# Editing an antibody Fv against a Campylobacter MTTase domain

The target is the MTTase N-terminal domain of tRNA-2-methylthio-N(6)-dimethylallyladenosine synthase from Campylobacter hominis.

Target sequence (residues cited without a prefix): KLLYLQTLGCAMNVRDSEHIVAELKDEYKLTDDISKADLILINTCSVREKPVHKLFSEIGAFNKVRKNGSKIGVCGCTASHLGEEIFNKAPFVDFVLGARNVSKISEAVKTPKF

Starting Fv (heavy chain H: and light chain L:, each numbered sequentially): VH: QVQLQESGAGLVKPSETLSLTCGVAGGSSSVYIDSWIRQPPGKGLEWIGEISNTGIINYNPSLKSRVTISVDTSKSQFSLKLSSVTAADTAVYYCARREPRGREITAIQYWGQGTLVTVSS VL: DIQMTQSPSILSASVGDRVTITCRASQSDLSNIAWYQQKPGKAPTLVIYDADKLQSGVPSRFSGTESGTEFTLTISSLQPDDFATYYCQQDGAYLSTFGQGTKLEIK

The predicted pose of the binder on its target:
């Protein structure tokens, strides 16, 4: 399976992305081609309003280009901050995973609306 | 560098279907969103709709009942059909492409030169 | 549905002036704001994307800002080449909308 991973934000967010890749490496391989990805993850860590607008604009665009049957997840401290609001504004998102729960990424991928 | 070119009839009779095709050359990305945008003479831009490389389509709600956008990937073309046209549909029609780059979702980077379609008897 | 209300409709200014064009969104979710320049008889060209990022090849006198639902395009010192019509655009997950346009004219 193929993973498209977008990392936005600080150095801590980059470290969490590396952890996510390690957790998923037995099932997923990274890809640069979002249209071929089975899993699309946006990992972002900002609570300022401008980066929040960027998150929703980007996942909206990713939703338009993703292949049928793929999943979109949002993770990072922005996910921790917004929680269920992400599902309200972006109903196509399949799961939300807070920064402290990176180790649960494999479960989140398998759980609708985690 | 991406180049887009609109083609189709420049004159359409009222109640008939406006039909345009956009040819795309030089695209370097497998990820893109293609759009149709129109501009009545002397007026502003109006987004008609879009189609992505994976076939996701979105339409302007005010036009949705009359508009069809489709793609022919074998010819690197996408098309617009607008049914039941009136004089209000007279406009310059543009095709356009957005290609996201790396981790950035950009805006529309590439525009065709535009083609005037006149709706008249 | 997101509406983009652009102001002013017409702006008269002189070379060297600093000008600001404003675009207000009716909502602040699922949007990416861009600014386009259009000269008579030509297709629009991208100036600013993602509210404040300058497109490649665009002079640094152009800048964009965002605050809540208000977005601005500023030209710090007008040049003759800058007289054109400017449009903002938001792009959401399902719908994209242009502002009505601002015609920037020589005074």
């Amino acid at each position: 399976k193929l993973l498209y991973l977008q990392t936005l934000g600080c150095a801590m967010n980059v470290r969490d992305s590396e952890h996510i890749v390690a957790e998923l490496k037995d099932e997923y391989k990274l890809t640069d081609d979002i249209s071929k990805a089975d899993l699309i993850l946006i990992n972002t860590c900002s609570v300022r309003e401008k980066p929040v607008h960027k998150l929703f604009s980007e996942i909206g665009a990713f939703n338009k280009v993703r292949k049928n049957g793929s999943k979109i997840g949002v993770c990072g401290c922005t996910a921790s901050h917004l929680g269920e609001e992400i599902f309200n504004k972006a109903p196509f998102v399949d799961f939300v995973l807070g920064a402290r729960n990176v180790s649960k990424i494999s479960e989140a991928v398998k759980t609708p609306k985690f | 560098q991406v180049q887009l070119q609109e083609s189709g009839a420049g004159l359409v009779k009222p109640s008939e279907t406006l039909s345009l095709t956009c040819g795309v050359a030089g695209g370097s990305s497998s990820v893109y969103i293609d759009s149709w945008i129109r501009q009545p003479p002397g007026k502003g831009l109006e987004w008609i709709g879009e189609i992505s490389n994976t076939g996701i389509i979105n339409y302007n709600p005010s036009l949705k009942s009359r508009v069809t956008i489709s793609v022919d990937t074998s010819k690197s073309q996408f098309s617009l059909k607008l049914s039941s046209v009136t004089a209000a549909d007279t406009a310059v029609y543009y095709c356009a492409r957005r290609e996201p780059r790396g981790r950035e979702i950009t805006a529309i980077q590439y525009w065709g030169q535009g083609t005037l379609v006149t709706v008249s008897s | 549905d997101i509406q983009m209300t652009q102001s002013p409709s017409i702006l008269s200014a002189s070379v060297g002036d600093r000008v600001t064009i404003t675009c207000r969104a009716s909502q602040s979710d699922l949007s990416n704001i861009a600014w386009y320049q259009q000269k008579p008889g030509k297709a629009p060209t991208l100036v600013i994307y993602d509210a404040d990022k300058l497109q490649s090849g665009v002079p640094s006198r152009f800048s964009g800002t965002e605050s809540g639902t208000e977005f601005t395009l500023t030209i710090s010192s007008l040049q003759p080449d800058d007289f054109a019509t400017y449009y903002c655009q938001q792009d959401g997950a399902y719908l994209s909308t242009f502002g009505q346009g601002t015609k920037l004219e020589i005074k």

All structures and binding effects here are model predictions, and experiments might show something different.

## Candidate 1: H:V31M

H:Val31, in CDR-H1, rests against the target's Ile34 and Val65. With methionine in its place, the modelled interaction is essentially unchanged. The longer side chain meets the same residues, so its extra reach seems to add little. The starting Fv remains the working design.

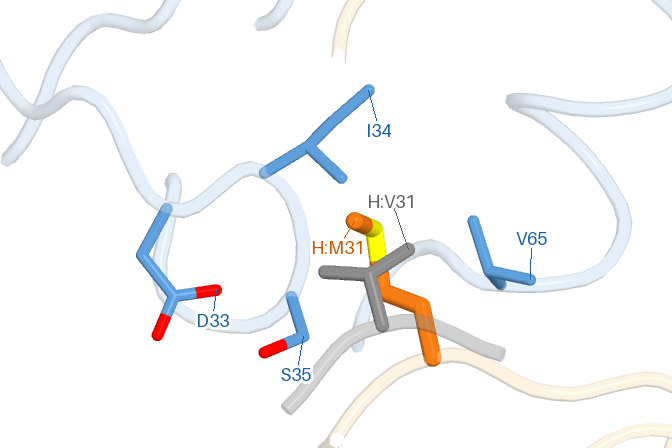
H:V31M beside Ile34 and Val65, with the old side chain gray, the new one orange and target residues blue. Throughout, dashed lines are the polar contacts of just the one model drawn; some don't hold up in repeat predictions, and the text doesn't count them.

## Candidate 2: H:I33Q + L:K53Y

H:Ile33 lies against Lys64 and Val65, while L:Lys53 in CDR-L2 sits near another positive charge, Lys54. The pair is computed to be neutral and is not kept. Glutamine preserves the packing, and tyrosine removes the like charge but hardly reaches Lys54. Polar contacts come and go elsewhere, perhaps cancelling out.

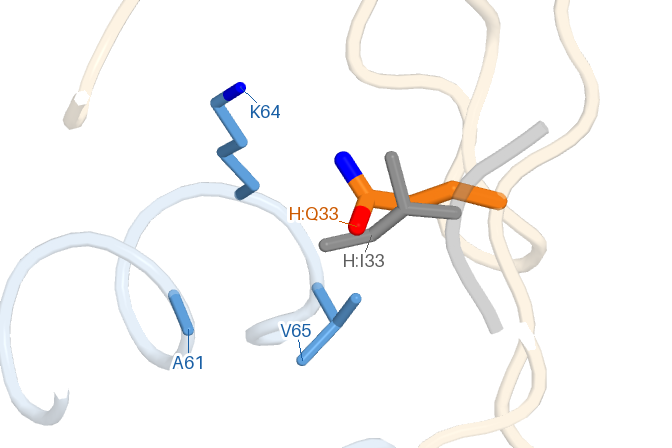
H:I33Q with the target's Ala61, Lys64 and Val65.

## Candidate 3: H:Y32L + H:T54V + L:D91Y

H:Tyr32 grazes Val65, H:Thr54 hydrogen-bonds to the backbone of Lys64 and Arg66, and L:Asp91 forms a salt bridge with Lys64. The modelled interaction gets much weaker, and no reliable pose emerges. Valine lacks threonine's hydroxyl and tyrosine lacks aspartate's charge, so either loss could be responsible.

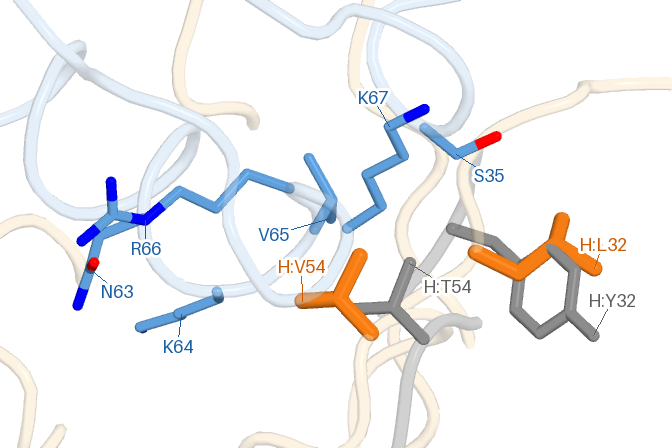
H:T54V + H:Y32L overlaid on the earlier pose, near Lys64, Val65 and Arg66.

## Candidate 4: H:T54L + L:L30S

Besides its hydrogen bonds, H:Thr54 in CDR-H2 leans on Val65 and Arg66. L:Leu30 only brushes Ser57 and Lys89. This combination is computed to be unfavorable, with its placement uncertain. Leucine's side chain cannot hydrogen-bond, which may again matter, though shrinking L:Leu30 could also unsettle CDR-L1.

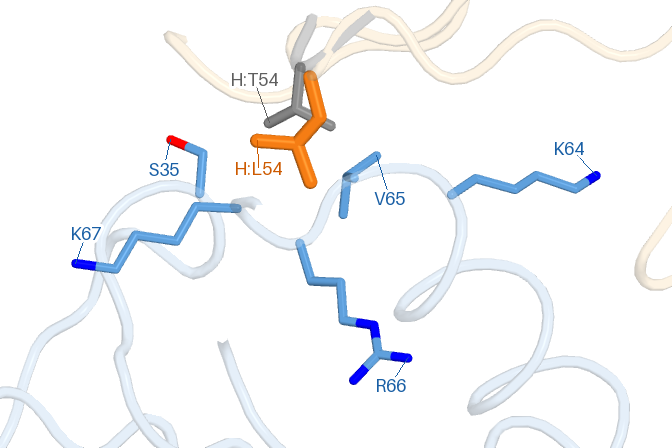
H:T54L superimposed on the earlier pose, beside Ser35 and Lys64 through Lys67.

## Candidate 5: H:S52Q + H:I56L

In CDR-H2, H:Ser52 hydrogen-bonds to the Lys64 backbone and touches Val65, while H:Ile56 lies along Lys64. Changing both makes the modelled interaction far weaker. There is no dependable pose to inspect, but glutamine may be too long to bond where serine does.

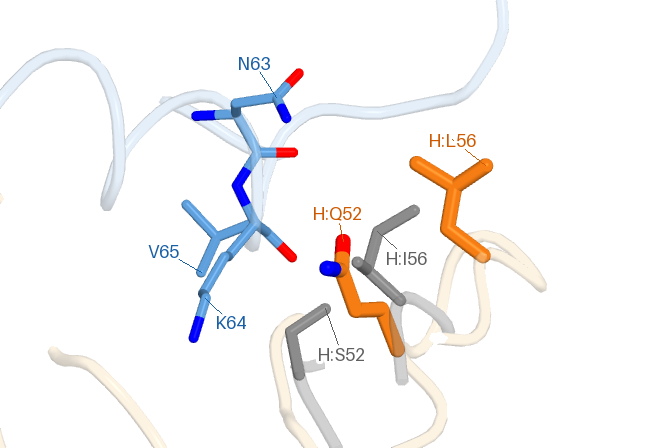
H:S52Q + H:I56L with the target's Asn63, Lys64 and Val65.

## Candidate 6: H:S30K + H:E50R

H:Ser30 makes glancing contact with Asp33 and Ser35, and H:Glu50 is salt-bridged to Lys64. The two positive replacements are computed to be strongly unfavorable, leaving the binding geometry unresolved. Charge reversal is the likelier cause, since arginine would repel the lysine that glutamate attracts, but neither edit is tested alone.

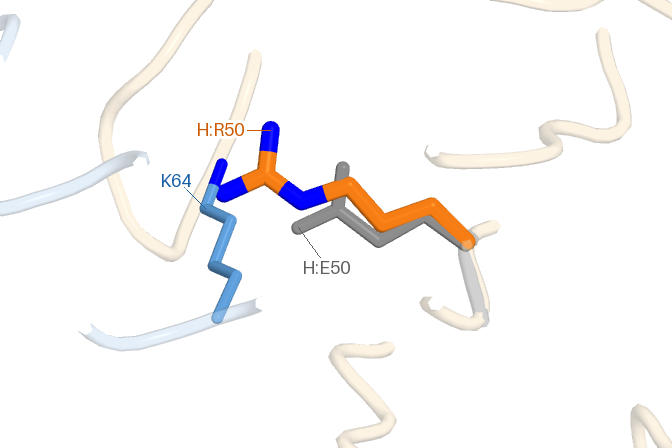
H:E50R placed on the earlier pose, next to Lys64.

## Candidate 7: H:I33A + H:S52F + H:T54Y

H:Ile33, H:Ser52 and H:Thr54 all meet the target around Lys64 and Val65, the latter two bonding to its backbone. The modelled interaction gets much weaker, with no trustworthy arrangement of the complex. Aromatic rings plausibly crowd this close approach, while alanine gives up packing surface.

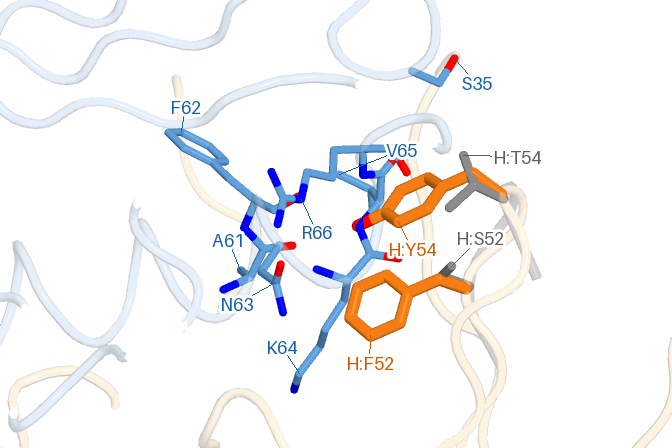
H:T54Y + H:S52F overlaid on the earlier pose, near Ser35, Lys64, Val65 and Arg66.

## Candidate 8: H:R103G

H:Arg103, in CDR-H3, rests on Gln6. Removing its side chain is computed to be favorable, and this becomes the working design.

Glycine only skims Glu58 and Phe62. Elsewhere, H:Asn53 gains a hydrogen bond to Ser35 and H:Thr54 loses its bond to Lys64. Both shifts also occur in neutral candidate 2, so the contacts do not readily explain the gain. A more flexible loop, or less positive charge near a lysine-rich surface, might help.

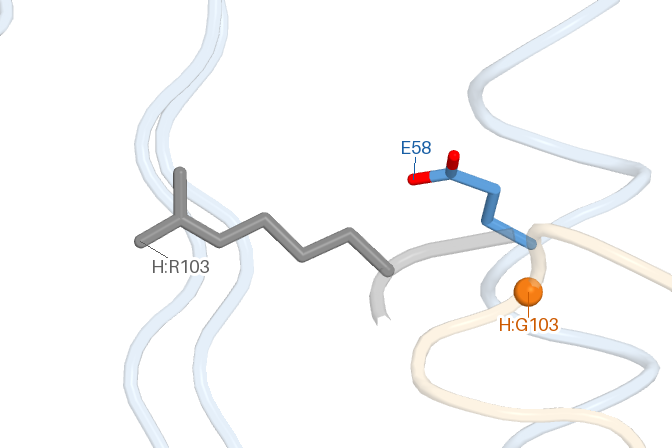
H:R103G near Glu58, with the old binder laid onto the new pose.

## Candidate 9: H:E50D + L:L30I + L:G92R

H:Glu50 pairs with Lys64, L:Leu30 now touches Phe56, and the backbone of L:Gly92 in CDR-L3 hydrogen-bonds to Lys64. The result is a far weaker modelled interaction without a settled pose. Aspartate may fall short of the lysine, and the new arginine may repel it. The isoleucine's part is unclear.

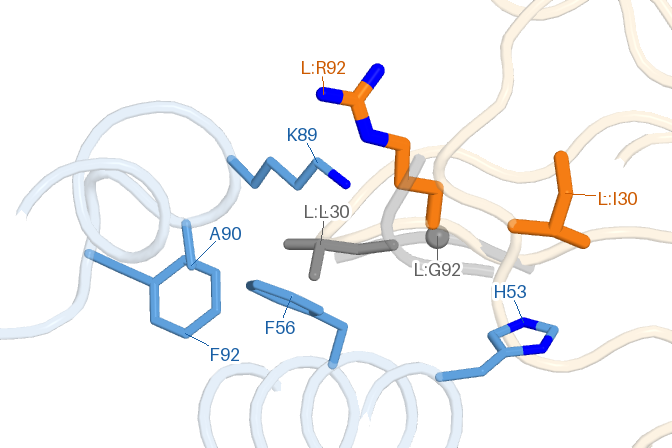
L:L30I + L:G92R set on the earlier pose, near the target's Phe56, Lys89 and Phe92.

## Candidate 10: H:R98Q

H:Arg98 in CDR-H3 holds a positive charge close to Lys64. Swapping it for neutral glutamine leaves the modelled interaction about level, so the working design stays. Glutamine has no lasting target contact, while L:Ala93 picks up Gly60. The repulsion apparently costs little here.

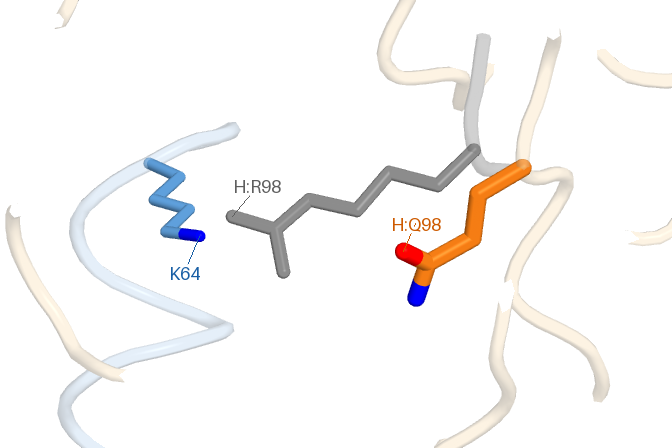
H:R98Q beside the target's Lys64.

## Candidate 11: H:P100M + H:I105L

Neither H:Pro100 nor H:Ile105, both in CDR-H3, consistently touches the target in the working design. The modelled interaction gets stronger, and both edits are carried forward.

H:Met100 now reaches Ile34 and Phe62, H:Leu105 settles against Ala61, and L:Asp29 gains a salt bridge with Lys89. A flexible methionine and a differently branched leucine probably cover this nonpolar patch better, although their shares cannot be separated.

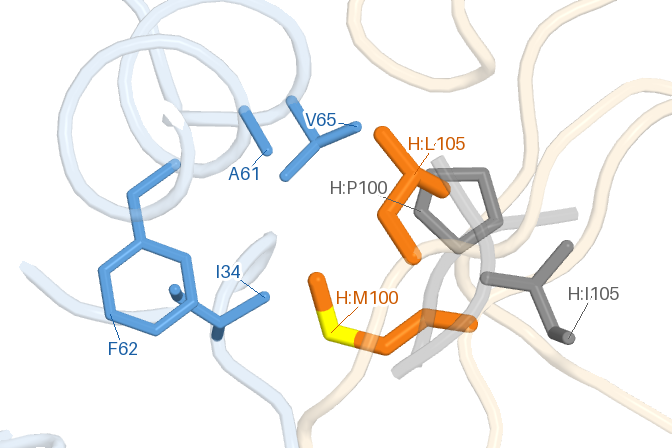
H:P100M + H:I105L with Ile34, Ala61, Phe62 and Val65.

## Candidate 12: H:S52D + L:D29Q

H:Ser52 still bonds to the Lys64 backbone, and L:Asp29 has its new bridge to Lys89. Together these edits are computed to be highly unfavorable, and the pose becomes uncertain. Aspartate cannot donate a hydrogen bond as serine can, and glutamine cannot form a salt bridge. Either could account for the drop.

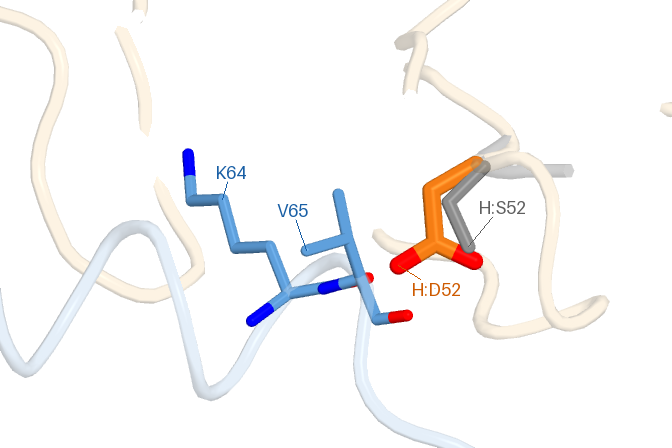
H:S52D superimposed on the earlier pose, beside Lys64 and Val65.

## Candidate 13: H:V31Y + H:S52Y + L:S31H

H:Val31 contacts Ile34 and Val65, H:Ser52 holds the Lys64 backbone, and L:Ser31 bonds through its own backbone to Ser57. With rings at all three positions, the modelled interaction gets much weaker. No convincing pose results. Crowding seems likely, particularly where H:Ser52 approaches the target's main chain.

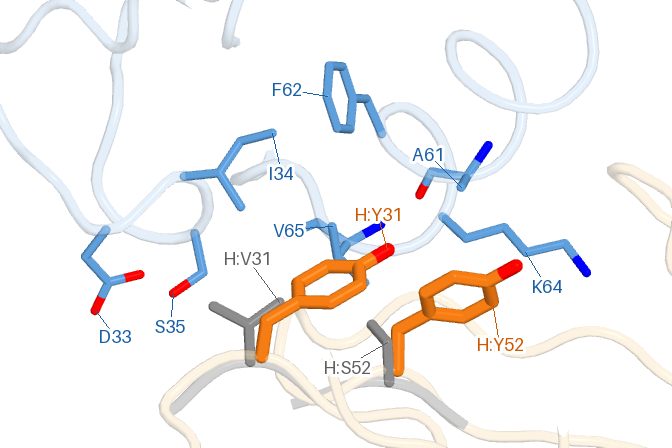
H:V31Y + H:S52Y overlaid on the earlier pose, near Ile34, Lys64 and Val65.

## Candidate 14: H:R98Q + H:A107G + H:Q109A

H:Arg98 sits near Lys64, while H:Ala107 and H:Gln109, further along CDR-H3, have no persistent target contacts. The trio is computed to be favorable and joins the working design.

None of the new residues steadily touches the target, but H:Met100 gains Ala61 and Val65, and L:Ala93 gains Gly60. H:R98Q alone was neutral in an earlier background, so the smaller residues, or the combination, may help the loop seat its methionine.

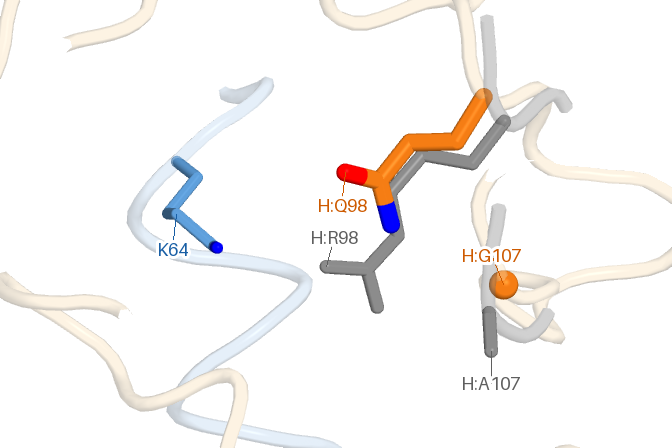
H:R98Q + H:A107G with the target's Lys64.

## Candidate 15: H:S52G + L:S28T + L:G92P

H:Ser52 bonds to the Lys64 backbone, while L:Ser28 and L:Gly92 use their own backbones to bond to His53 and Lys64, respectively. Here the modelled interaction gets far weaker.

Proline keeps its bond, but H:Gly52 scarcely meets Lys64, L:Thr28 only grazes His53, and H:Asn53 loses its bond to Ser35. These lost hydrogen bonds are the likely cost, suggesting that smallness alone cannot replace H:Ser52.

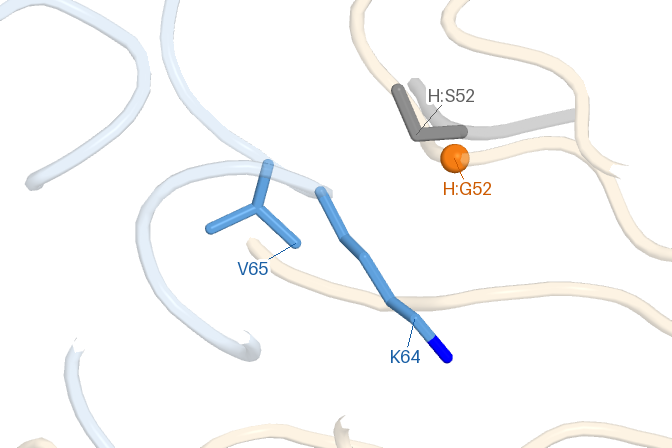
H:S52G beside Lys64 and Val65.

## Candidate 16: H:L105M + L:K53D + L:G92D

H:Leu105 rests on Ala61, L:Lys53 neighbors Lys54, and L:Gly92 bonds to Lys64. The modelled interaction hardly moves, and the edits are left behind. Methionine keeps the Ala61 contact and L:Asp92 keeps the backbone bond. Neither new aspartate forms a salt bridge, which may explain the lack of gain despite added contacts elsewhere with Ser57 and Phe92.

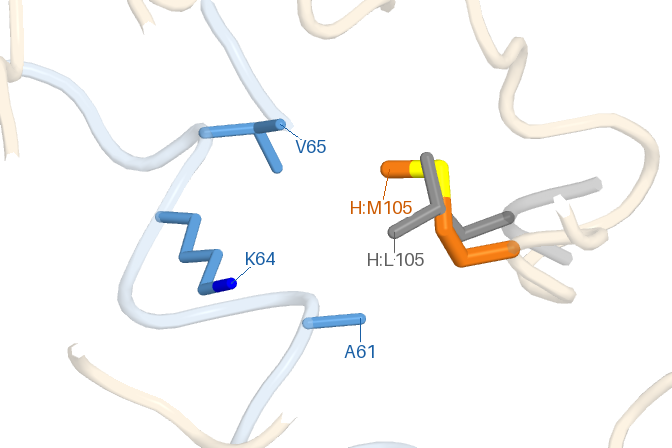
H:L105M with Ala61, Lys64 and Val65.

## The final design

The best design is candidate 14, carrying H:R98Q + H:P100M + H:R103G + H:I105L + H:A107G + H:Q109A, all in CDR-H3. Its modelled interaction is much stronger than the starting Fv's, and the predicted interface is moderately confident.

Final sequence: VH: QVQLQESGAGLVKPSETLSLTCGVAGGSSSVYIDSWIRQPPGKGLEWIGEISNTGIINYNPSLKSRVTISVDTSKSQFSLKLSSVTAADTAVYYCARQEMRGGELTGIAYWGQGTLVTVSS VL: DIQMTQSPSILSASVGDRVTITCRASQSDLSNIAWYQQKPGKAPTLVIYDADKLQSGVPSRFSGTESGTEFTLTISSLQPDDFATYYCQQDGAYLSTFGQGTKLEIK

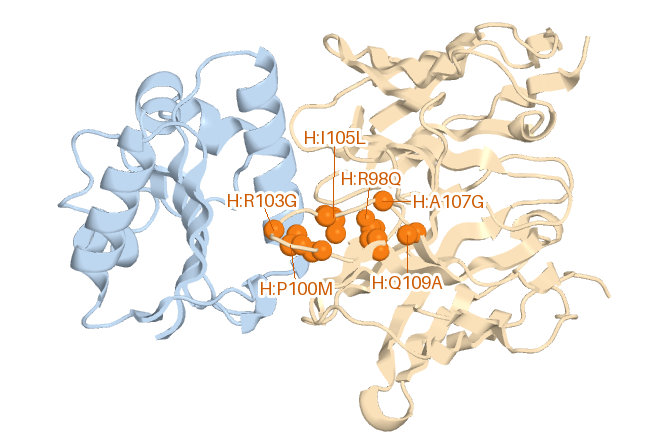
The final complex, with the target pale blue, the binder pale orange and side chains that differ from the start as orange spheres.

## What this target wants from a binder

The predictions favor surrounding the target's Lys64 with acidic H:Glu50 and L:Asp91, a backbone bond from L:Gly92, and packing from H:Ile33 and H:Ile56. Next to these, they favor short hydroxyl side chains, H:Ser52 and H:Thr54, that bond to the target's backbone. Every candidate replacing one of those acids or hydroxyls fares worse, though always with other edits present.

In CDR-H3, the predictions favor nonpolar H:Met100 and H:Leu105 over the patch formed by Ala61, Phe62 and Val65, with glycine at H:103 and possibly small residues at H:107 and H:109. The final model also pairs L:Asp29 with Lys89 and L:Asp50 with Lys54.

They argue against bulky replacements for the CDR-H2 hydroxyls, new positive charge near Lys64, and giving up existing salt bridges. Simply removing a nearby like charge shows no clear predicted benefit.